Biochemist: How does an antibody grip a site that mixes small N-terminal residues with exposed charges and scattered aliphatic side chains? Burying a charge costs hydration that the interface must repay. The target is sirohydrochlorin cobaltochelatase from Pseudomonadota.

Target: MSGVDGLRSLLILAHGSRREASNDEVRGLATAVAARMDGRYDRVGCAFLELAEPDIAAAIEREIEVGCDEIVCLPYFLSAGRHVAEDIPAIIEAARERHPGVRVSLERYLGAQNRLAALIADVVP

Starting Fv: VH: QVQLVQSGAEVKKPGASVKVSCKASGYTSTGRPNHWVRQAPGQGLEWMGRIAPLVDIVKYAPRLQDRVTMTRDTSTSTVYMELSSLRSEDTAVYYCARNEPGGGPFYYWGQGTTVTVSS VL: DVVMTQSPLSLPVTLGQPASISCKSSQSLLRSNGNSGLNWFQQRPGQSPRRLIYEASNRASGVPDRFSGSGSGTDFTLKISRVEAEDVGVYYCMQSLNRIQTFGQGTRLEIK

Modelled complex:
Amino acid sequence: MSGVDGLRSLLILAHGSRREASNDEVRGLATAVAARMDGRYDRVGCAFLELAEPDIAAAIEREIEVGCDEIVCLPYFLSAGRHVAEDIPAIIEAARERHPGVRVSLERYLGAQNRLAALIADVVP
Amino acid sequence: QVQLVQSGAEVKKPGASVKVSCKASGYTSTGRPNHWVRQAPGQGLEWMGRIAPLVDIVKYAPRLQDRVTMTRDTSTSTVYMELSSLRSEDTAVYYCARNEPGGGPFYYWGQGTTVTVSS
Amino acid sequence: DVVMTQSPLSLPVTLGQPASISCKSSQSLLRSNGNSGLNWFQQRPGQSPRRLIYEASNRASGVPDRFSGSGSGTDFTLKISRVEAEDVGVYYCMQSLNRIQTFGQGTRLEIK
Repeated sequence: MSGVDGLRSLLILAHGSRREASNDEVRGLATAVAARMDGRYDRVGCAFLELAEPDIAAAIEREIEVGCDEIVCLPYFLSAGRHVAEDIPAIIEAARERHPGVRVSLERYLGAQNRLAALIADVVP
Repeated sequence: QVQLVQSGAEVKKPGASVKVSCKASGYTSTGRPNHWVRQAPGQGLEWMGRIAPLVDIVKYAPRLQDRVTMTRDTSTSTVYMELSSLRSEDTAVYYCARNEPGGGPFYYWGQGTTVTVSS
Repeated sequence: DVVMTQSPLSLPVTLGQPASISCKSSQSLLRSNGNSGLNWFQQRPGQSPRRLIYEASNRASGVPDRFSGSGSGTDFTLKISRVEAEDVGVYYCMQSLNRIQTFGQGTRLEIK
């Protein structure tokens, strides 16, 4: 297992919505995050559990195809429901099994990050 | 098995540019990054950068980023390294290298291309 | 940048005897999975480099088992248990922290 000299990818994982404006908001976030990474990631994108493309599994496969050997996944969820606790981890584990030469990692969901409280304090009056 | 075959030796004058090619043959996986490493006479190895050919994403060594350009032609499985504003200290053997899936970095190496910069 | 320092830079060895090469990095190469991003390469006279060891201790395919790597974090060692004539060459360590590669200065192994 290496994961040190290929491309490094960040995927923001969202639920997905039939309301396309909501999905476009997530895609816009991925673009904005990419602009702030200072070369820490070669690629920043997003993927959806359902109702929008790409789905999470397909996104991981595409990143591997283009030369990524490390994929960091961040669930864009504010609380830990079944999707965060079960569905996303199962998809990630399946990807790891299919691609043992690629490091696929799953970060704690956004709502569990230590900095979220500080962010809320900053943006309210 | 992947073989990396590089273009032939070059002699250049200071201030010129050189473009070295590296063609992958045998196994045709095209997404894996191609790296370039050079070695001046009697000196060690210096990483120059890499290119991921399917998405045209490059990363260059900071010391060289103003003078190096890496490109690709996916239809021929070939990558290129161009170094501009050549100086005598750019005299070196230039290698391309490629990873092996699951096996770590730089498993495959080209044969090297000698570039001589002299007046 | 991460600086890789090898010692010794010149290593004369008697045939059949062991050899040991040290590589130290200016920063830890330890990753969260417990592996270290440290690789070893051999370059025989007139040839391209060839990978010997990856992730500090994994021998590459086709590399004789007399070669072994060890270490973690900042301190790494390449050992050859019994040096053979074909082992003459220069040995380099290389790190890939933050996906920028840097090499040690090289260790020239010669037969006494």

Structural biologist: Every structure and binding outcome here is computed, not measured. H: and L: mark the antibody's heavy and light chains, target residues have no prefix, and numbering is sequential along each chain.

Biochemist: The first trial makes L:Asn33→Asp and L:Ser96→Asn. The asparagine grazes Met1, and the serine rests against Val4. Does binding rise?

Structural biologist: Yes, predicted binding rises, and this becomes the template, the design we build on. L:Asp33 brushes Ser2, while L:Asn96 lightly touches Val4 and Asp5. These faint contacts don't explain the gain.

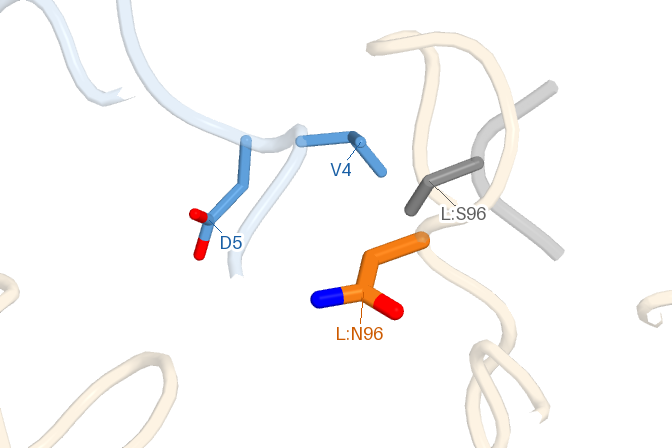
L:Ser96→Asn, with the old side chain gray, the new one orange, and target Val4 and Asp5 blue. In every panel, a dashed line is a polar contact in that particular model; the text follows the consensus of the predictions, so the two can differ.

Biochemist: L:Arg31 leans on Val4. L:Arg99 hydrogen-bonds to the Val4 and Gly6 backbone and forms salt bridges with Asp69 and Glu70. Do L:Arg31→Tyr and L:Arg99→Trp impair binding?

Structural biologist: Yes, modelled binding is impaired. The tyrosine meets Gly3, but the tryptophan finds no steady partner. Leaving the two acids without a countercharge may be the cost.

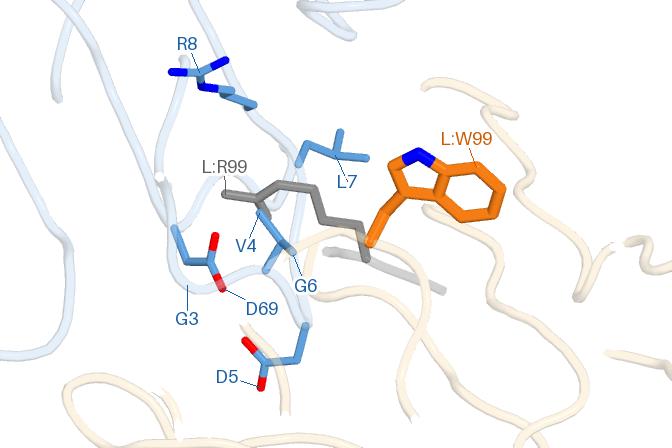
L:Arg99→Trp beside target Gly3 through Arg8 and Asp69.

Biochemist: Is binding enhanced when L:Arg99→Trp comes instead with H:Arg32→Gln, whose arginine skims Ile64 and Glu65?

Structural biologist: No, it is predicted to diminish. The glutamine grazes Gly6, Gly67 and Asp69, and the tryptophan just reaches Gly39. Uncompensated loss of the salt bridges is again plausible.

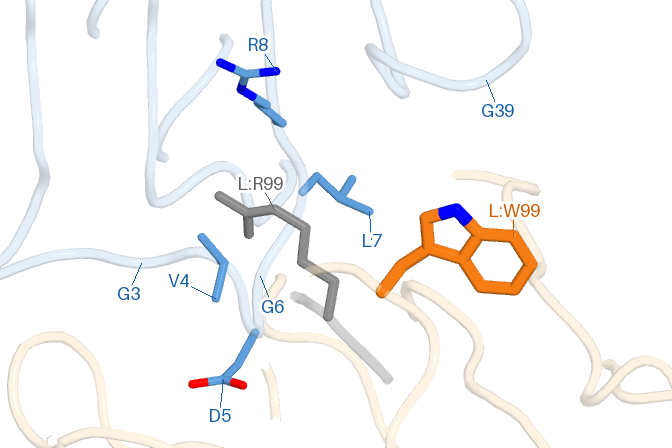
L:Arg99→Trp with target Gly3 through Arg8 and Gly39.

Biochemist: H:Arg50 pairs with Asp42, and H:Leu54 lies against Glu65 and Val66. Does binding rise after H:Arg50→Met and H:Leu54→Ile?

Structural biologist: No, predicted binding stays about flat, so the template stands. Isoleucine keeps leucine's contacts, and methionine brushes Leu7. H:Lys59 takes over the Asp42 salt bridge, which probably compensates.

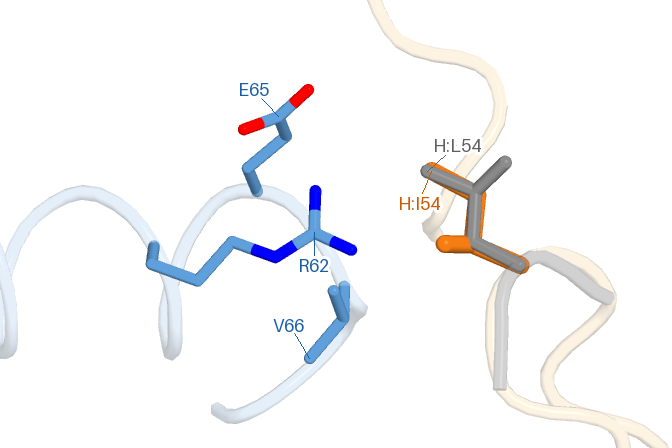
H:Leu54→Ile near target Arg62, Glu65 and Val66.

Biochemist: Next come H:Gly31→Ser, H:Pro33→Asn, H:Asn99→Asp and L:Asn96→Tyr. The glycine skims Glu65 through Gly67, the proline sits against Gly6 and Gly67, H:Asn99 hydrogen-bonds to Asp5, and L:Asn96 grazes it. Is binding impaired?

Structural biologist: Yes, in the prediction. The tyrosine contacts Gly3 and Val4, but H:Ser31 and H:Asn33 touch only lightly. H:Asp99 puts negative charge beside Asp5, and H:His35 loses its hold there. Repulsion is a likely contributor, though no replacement is isolated.

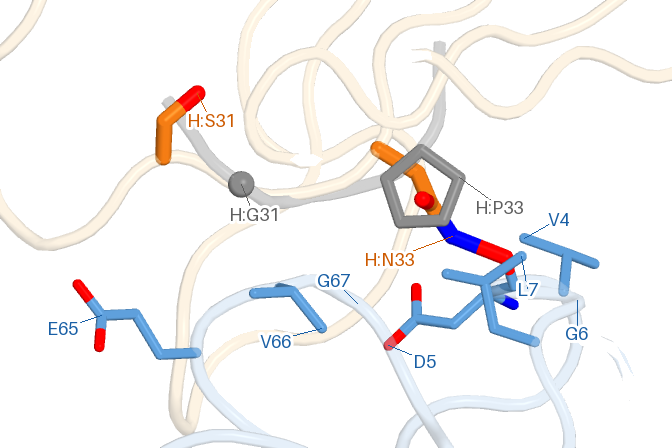
H:Pro33→Asn and H:Gly31→Ser with target Val4 through Leu7 and Glu65 through Gly67.

Biochemist: L:Glu55 contacts Met1 and hydrogen-bonds to the Ser2 backbone. Is binding enhanced by L:Glu55→Asp together with L:Asn96→Tyr?

Structural biologist: No, computed binding is diminished. The tyrosine rests on Val4, while the aspartate only grazes Ser2. One methylene shorter, it probably cannot reach to form the hydrogen bond.

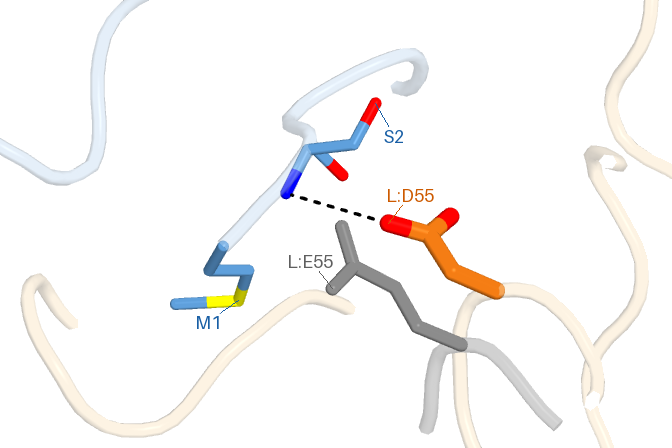
L:Glu55→Asp beside target Met1 and Ser2.

Biochemist: H:Pro101 has no steady contact, and L:Gln101 brushes Val4 and Asp5. Tell me whether binding rises after H:Pro101→Leu and L:Gln101→Leu.

Structural biologist: Yes, it is predicted to rise, and both enter the template. H:Leu101 packs against Val102, L:Leu101 against Asp5, and H:Arg32 settles onto Gly67. The leucines plausibly bury more surface, though their shares can't be separated.

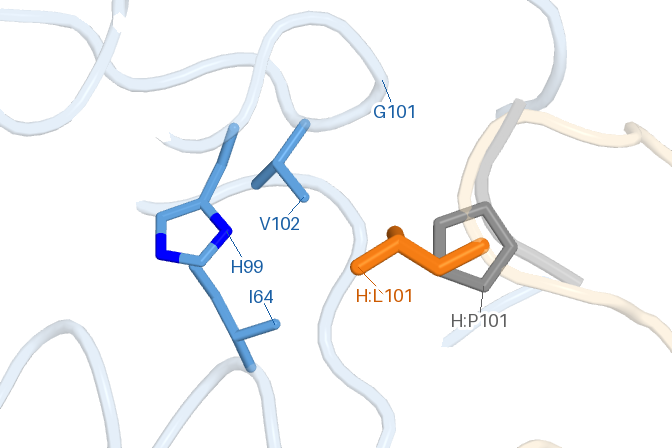
H:Pro101→Leu near target Ile64, His99, Gly101 and Val102.

Biochemist: Do H:Thr30→Ser and L:Arg99→Phe impair binding? The threonine has no steady partner, and the arginine still ties the N-terminal backbone to Asp69 and Glu70.

Structural biologist: Yes, predicted binding is severely impaired. The serine is likewise unengaged, and phenylalanine merely skims Met1, Ser2 and Val4. In this setting, apparently nothing makes up for the arginine's polar network.

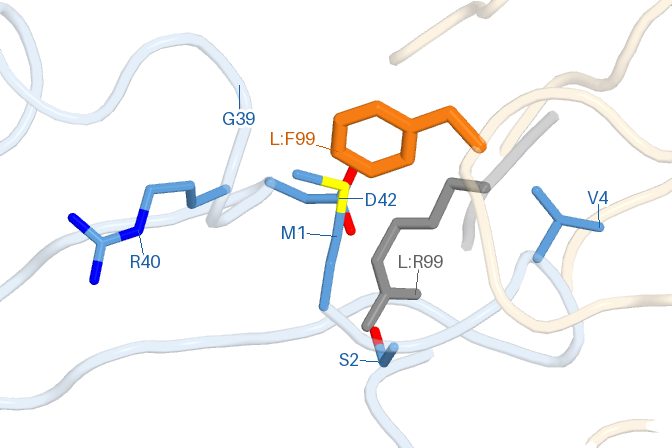
L:Arg99→Phe, with the old binder laid onto the new pose, near target Met1, Ser2, Val4 and Asp42.

Biochemist: H:Arg32 now hydrogen-bonds to the Ile64 and Cys68 backbone, and H:Val55 touches Val66. Is binding enhanced by H:Arg32→Gln with H:Val55→Ile?

Structural biologist: No, it is greatly diminished in the model. Glutamine keeps only the Gly67 contact. Isoleucine adds Leu7 and Arg43, but neighbouring H:Leu54 loses Glu65 and Val66. Lost hydrogen bonds and crowding could both contribute.

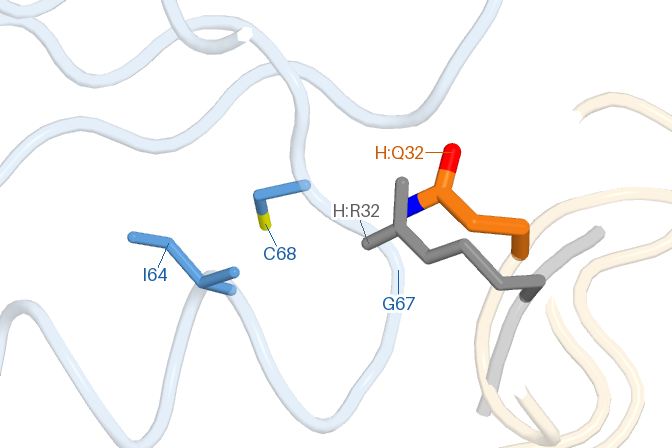
H:Arg32→Gln beside target Ile64, Gly67 and Cys68.

Biochemist: H:Leu101 lies on Val102, and L:Asn96 skims Gly3 through Asp5. Does binding rise after H:Leu101→Arg and L:Asn96→Ser?

Structural biologist: No, predicted binding falls. Serine rests against Val4, while arginine leaves Val102 and only brushes Ile64 and His99. The loss may come from either position, and the contacts don't settle which.

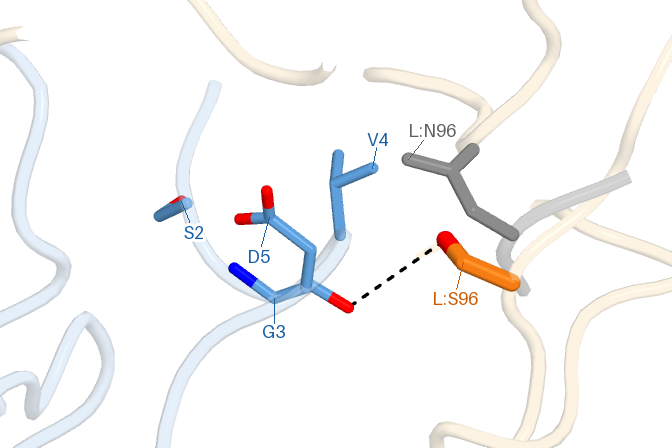
L:Asn96→Ser alongside target Ser2 through Asp5.

Biochemist: Consider H:Gly31→His, H:Ile57→Tyr, L:Glu55→His and L:Asn98→Tyr. The glycine grazes Glu65 through Gly67, the isoleucine contacts Leu7, Asp42 and Arg43, the glutamate holds Met1 and Ser2, and the asparagine brushes Val4. Do they impair binding?

Structural biologist: Yes, heavily, by prediction. H:Tyr57 hydrogen-bonds to Asp42, L:Tyr98 meets Arg40, and H:His31 adds nothing. L:His55 lacks the Ser2 hydrogen bond, H:Arg32 loses its bond to Ile64, and L:Arg99 its bridge to Asp69. Together, those losses probably outweigh the gains.

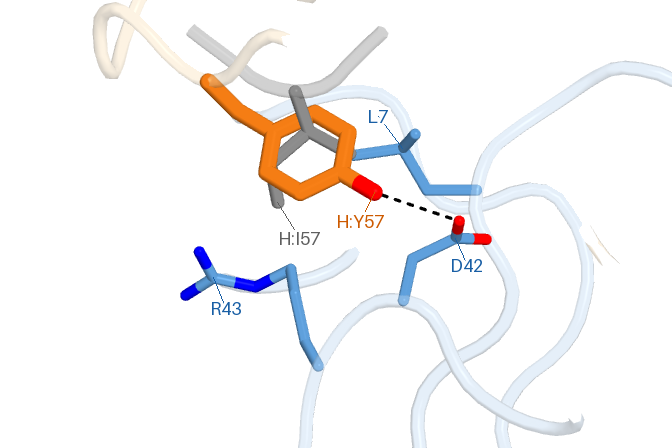
H:Ile57→Tyr with target Leu7, Asp42 and Arg43.

Biochemist: Is binding enhanced by H:Leu101→Arg with L:Arg31→Tyr, where the old residues touch Val102 and Val4 respectively?

Structural biologist: No, modelled binding is essentially unaltered, and the template stays. H:Arg101 has no steady contact, and H:Arg32 loses Ile64 and Gly67. But the tyrosine lies against Val4 and Arg103, and L:Asn96 gains a backbone hydrogen bond with Val4, perhaps balancing the losses.

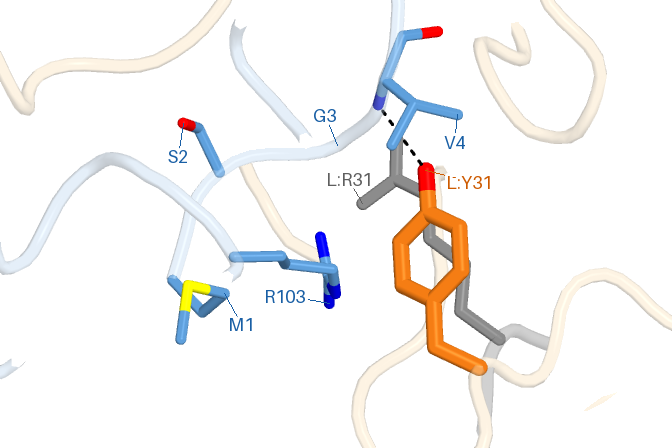
L:Arg31→Tyr near target Met1 through Val4 and Arg103.

Biochemist: Does binding rise after H:Leu54→Phe, H:Gly104→Ala, L:Tyr54→Phe and L:Leu101→Val? H:Leu54 contacts Glu65 and Val66, and L:Leu101 contacts Asp5. The glycine and the framework tyrosine have no steady partners.

Structural biologist: No, predicted binding falls sharply. The antibody can't be placed reliably on the target, so there are no contacts to explain why.

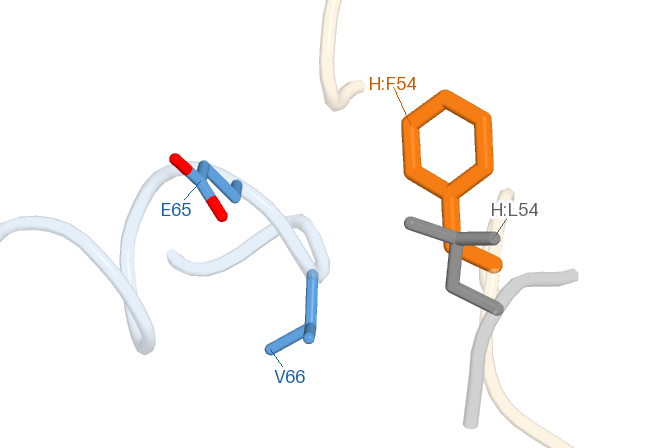
H:Leu54→Phe with target Glu65 and Val66.

Biochemist: Do H:Gly31→His and L:Arg99→Thr impair binding? The glycine sits lightly by Glu65, and the arginine pairs with Asp69 and Glu70.

Structural biologist: Yes, computed binding is impaired. The histidine's backbone bonds to that of Glu65, and threonine keeps only the packing against Val4. H:Arg32 picks up Asp69, but Glu70 gains no new partner, which may matter.

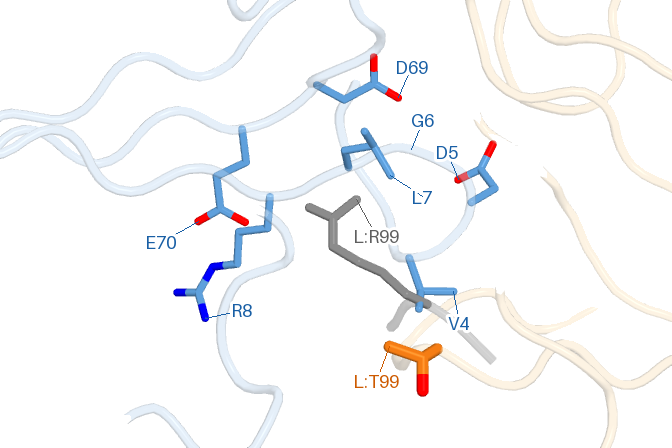
L:Arg99→Thr beside target Val4 through Arg8, Asp69 and Glu70.

Biochemist: Is binding enhanced by L:Arg31→Lys, L:Gly37→Met, L:Asn98→Gln and L:Arg99→Phe? The glycine has no steady contact, the other three touch Val4, and L:Arg99 also holds the two acids.

Structural biologist: Yes, predicted binding is enhanced, and all four join the template. Lysine bonds to the Ser2 backbone and pairs with Glu70, methionine lies against Ser2, glutamine grazes Val4, and phenylalanine packs against it. Lysine taking over Glu70 may explain why phenylalanine is now tolerated.

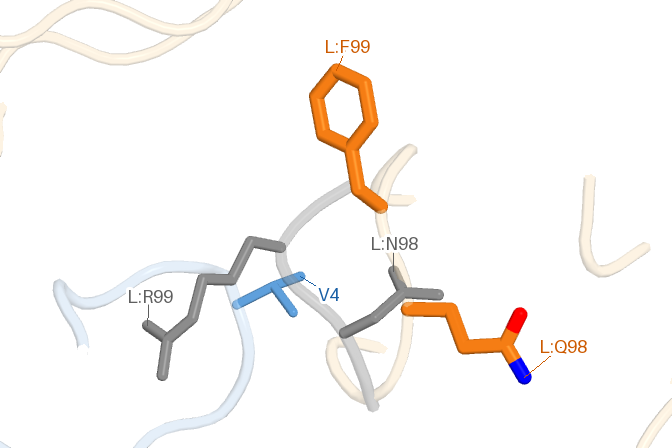
L:Arg99→Phe and L:Asn98→Gln at target Val4, with the old binder laid onto the new pose.

Biochemist: H:Lys59 brushes Gly39, and L:Phe99 rests on Val4. Do H:Lys59→Thr and L:Phe99→Tyr impair binding?

Structural biologist: Yes, it is expected to weaken. Threonine loses contact and H:Pro33 leaves Leu7, yet tyrosine keeps Val4 and adds a bond to its backbone. The contacts offer no clear explanation.

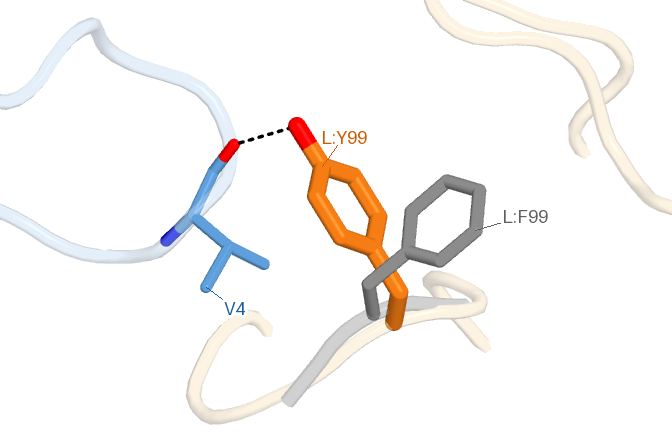
L:Phe99→Tyr at target Val4.

Biochemist: Take H:Arg32→Gln, H:Ile57→Leu, L:Lys31→Tyr and L:Asp33→Asn. The arginine bonds to the Ile64 backbone, the isoleucine touches Arg43, the lysine holds Ser2 and Glu70, and the aspartate contacts Met1. Is binding impaired?

Structural biologist: Yes, the predicted loss is large. Glutamine bonds to the Gly67 backbone instead, leucine contacts Asp42 and Arg43, and asparagine skims Arg103. Tyrosine offers Glu70 only a neutral hydrogen bond, and L:Met37 leaves Ser2. A lost charge pair and a looser N-terminus are plausible causes.

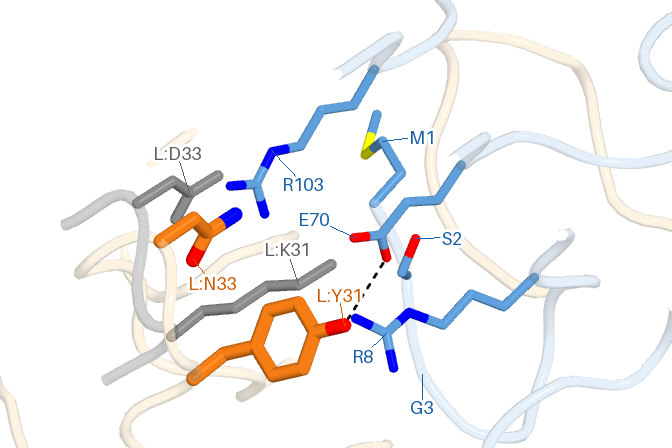
L:Lys31→Tyr and L:Asp33→Asn near target Met1, Ser2, Glu70 and Arg103.

Biochemist: Which design is best overall?

Structural biologist: The template carrying H:Leu101, L:Lys31, L:Asp33, L:Met37, L:Asn96, L:Gln98, L:Phe99 and L:Leu101. It is predicted to bind far better than the start, with a confidently modelled interface.

Final Fv: VH: QVQLVQSGAEVKKPGASVKVSCKASGYTSTGRPNHWVRQAPGQGLEWMGRIAPLVDIVKYAPRLQDRVTMTRDTSTSTVYMELSSLRSEDTAVYYCARNELGGGPFYYWGQGTTVTVSS VL: DVVMTQSPLSLPVTLGQPASISCKSSQSLLKSDGNSMLNWFQQRPGQSPRRLIYEASNRASGVPDRFSGSGSGTDFTLKISRVEAEDVGVYYCMQNLQFILTFGQGTRLEIK

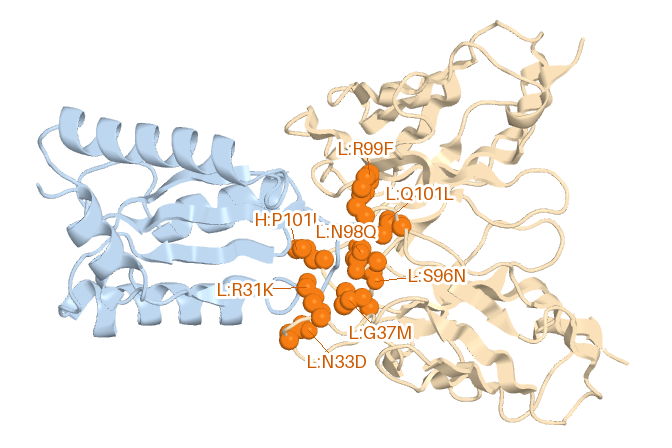
The final complex, with the target pale blue, the binder pale orange, and side chains differing from the start as orange spheres.

Biochemist: So what does this target want from a binder?

Structural biologist: The predictions favor enclosing its N-terminus. That means neutral hydrogen-bonding groups around Asp5 (H:His35, H:Asn99, L:Asn96), nonpolar side chains on Val4 (L:Phe99, L:Leu101), and L:Asp33, L:Met37 and the long L:Glu55 along Met1 and Ser2. They also favor a cation for Glu70 (at L:31 or L:99) and another for Asp42 (H:50 or H:59). H:Arg32 reaches the Ile64 backbone, while aliphatic residues at H:54, H:55, H:57 and H:101 cover Val66, Arg43 and Val102.

They disfavor an acid beside Asp5, glutamine at H:32, tyrosine at L:96, aspartate or histidine at L:55, and removing L:Arg99 without another partner for Glu70. Every trial combines replacements, so each of these preferences remains an inference.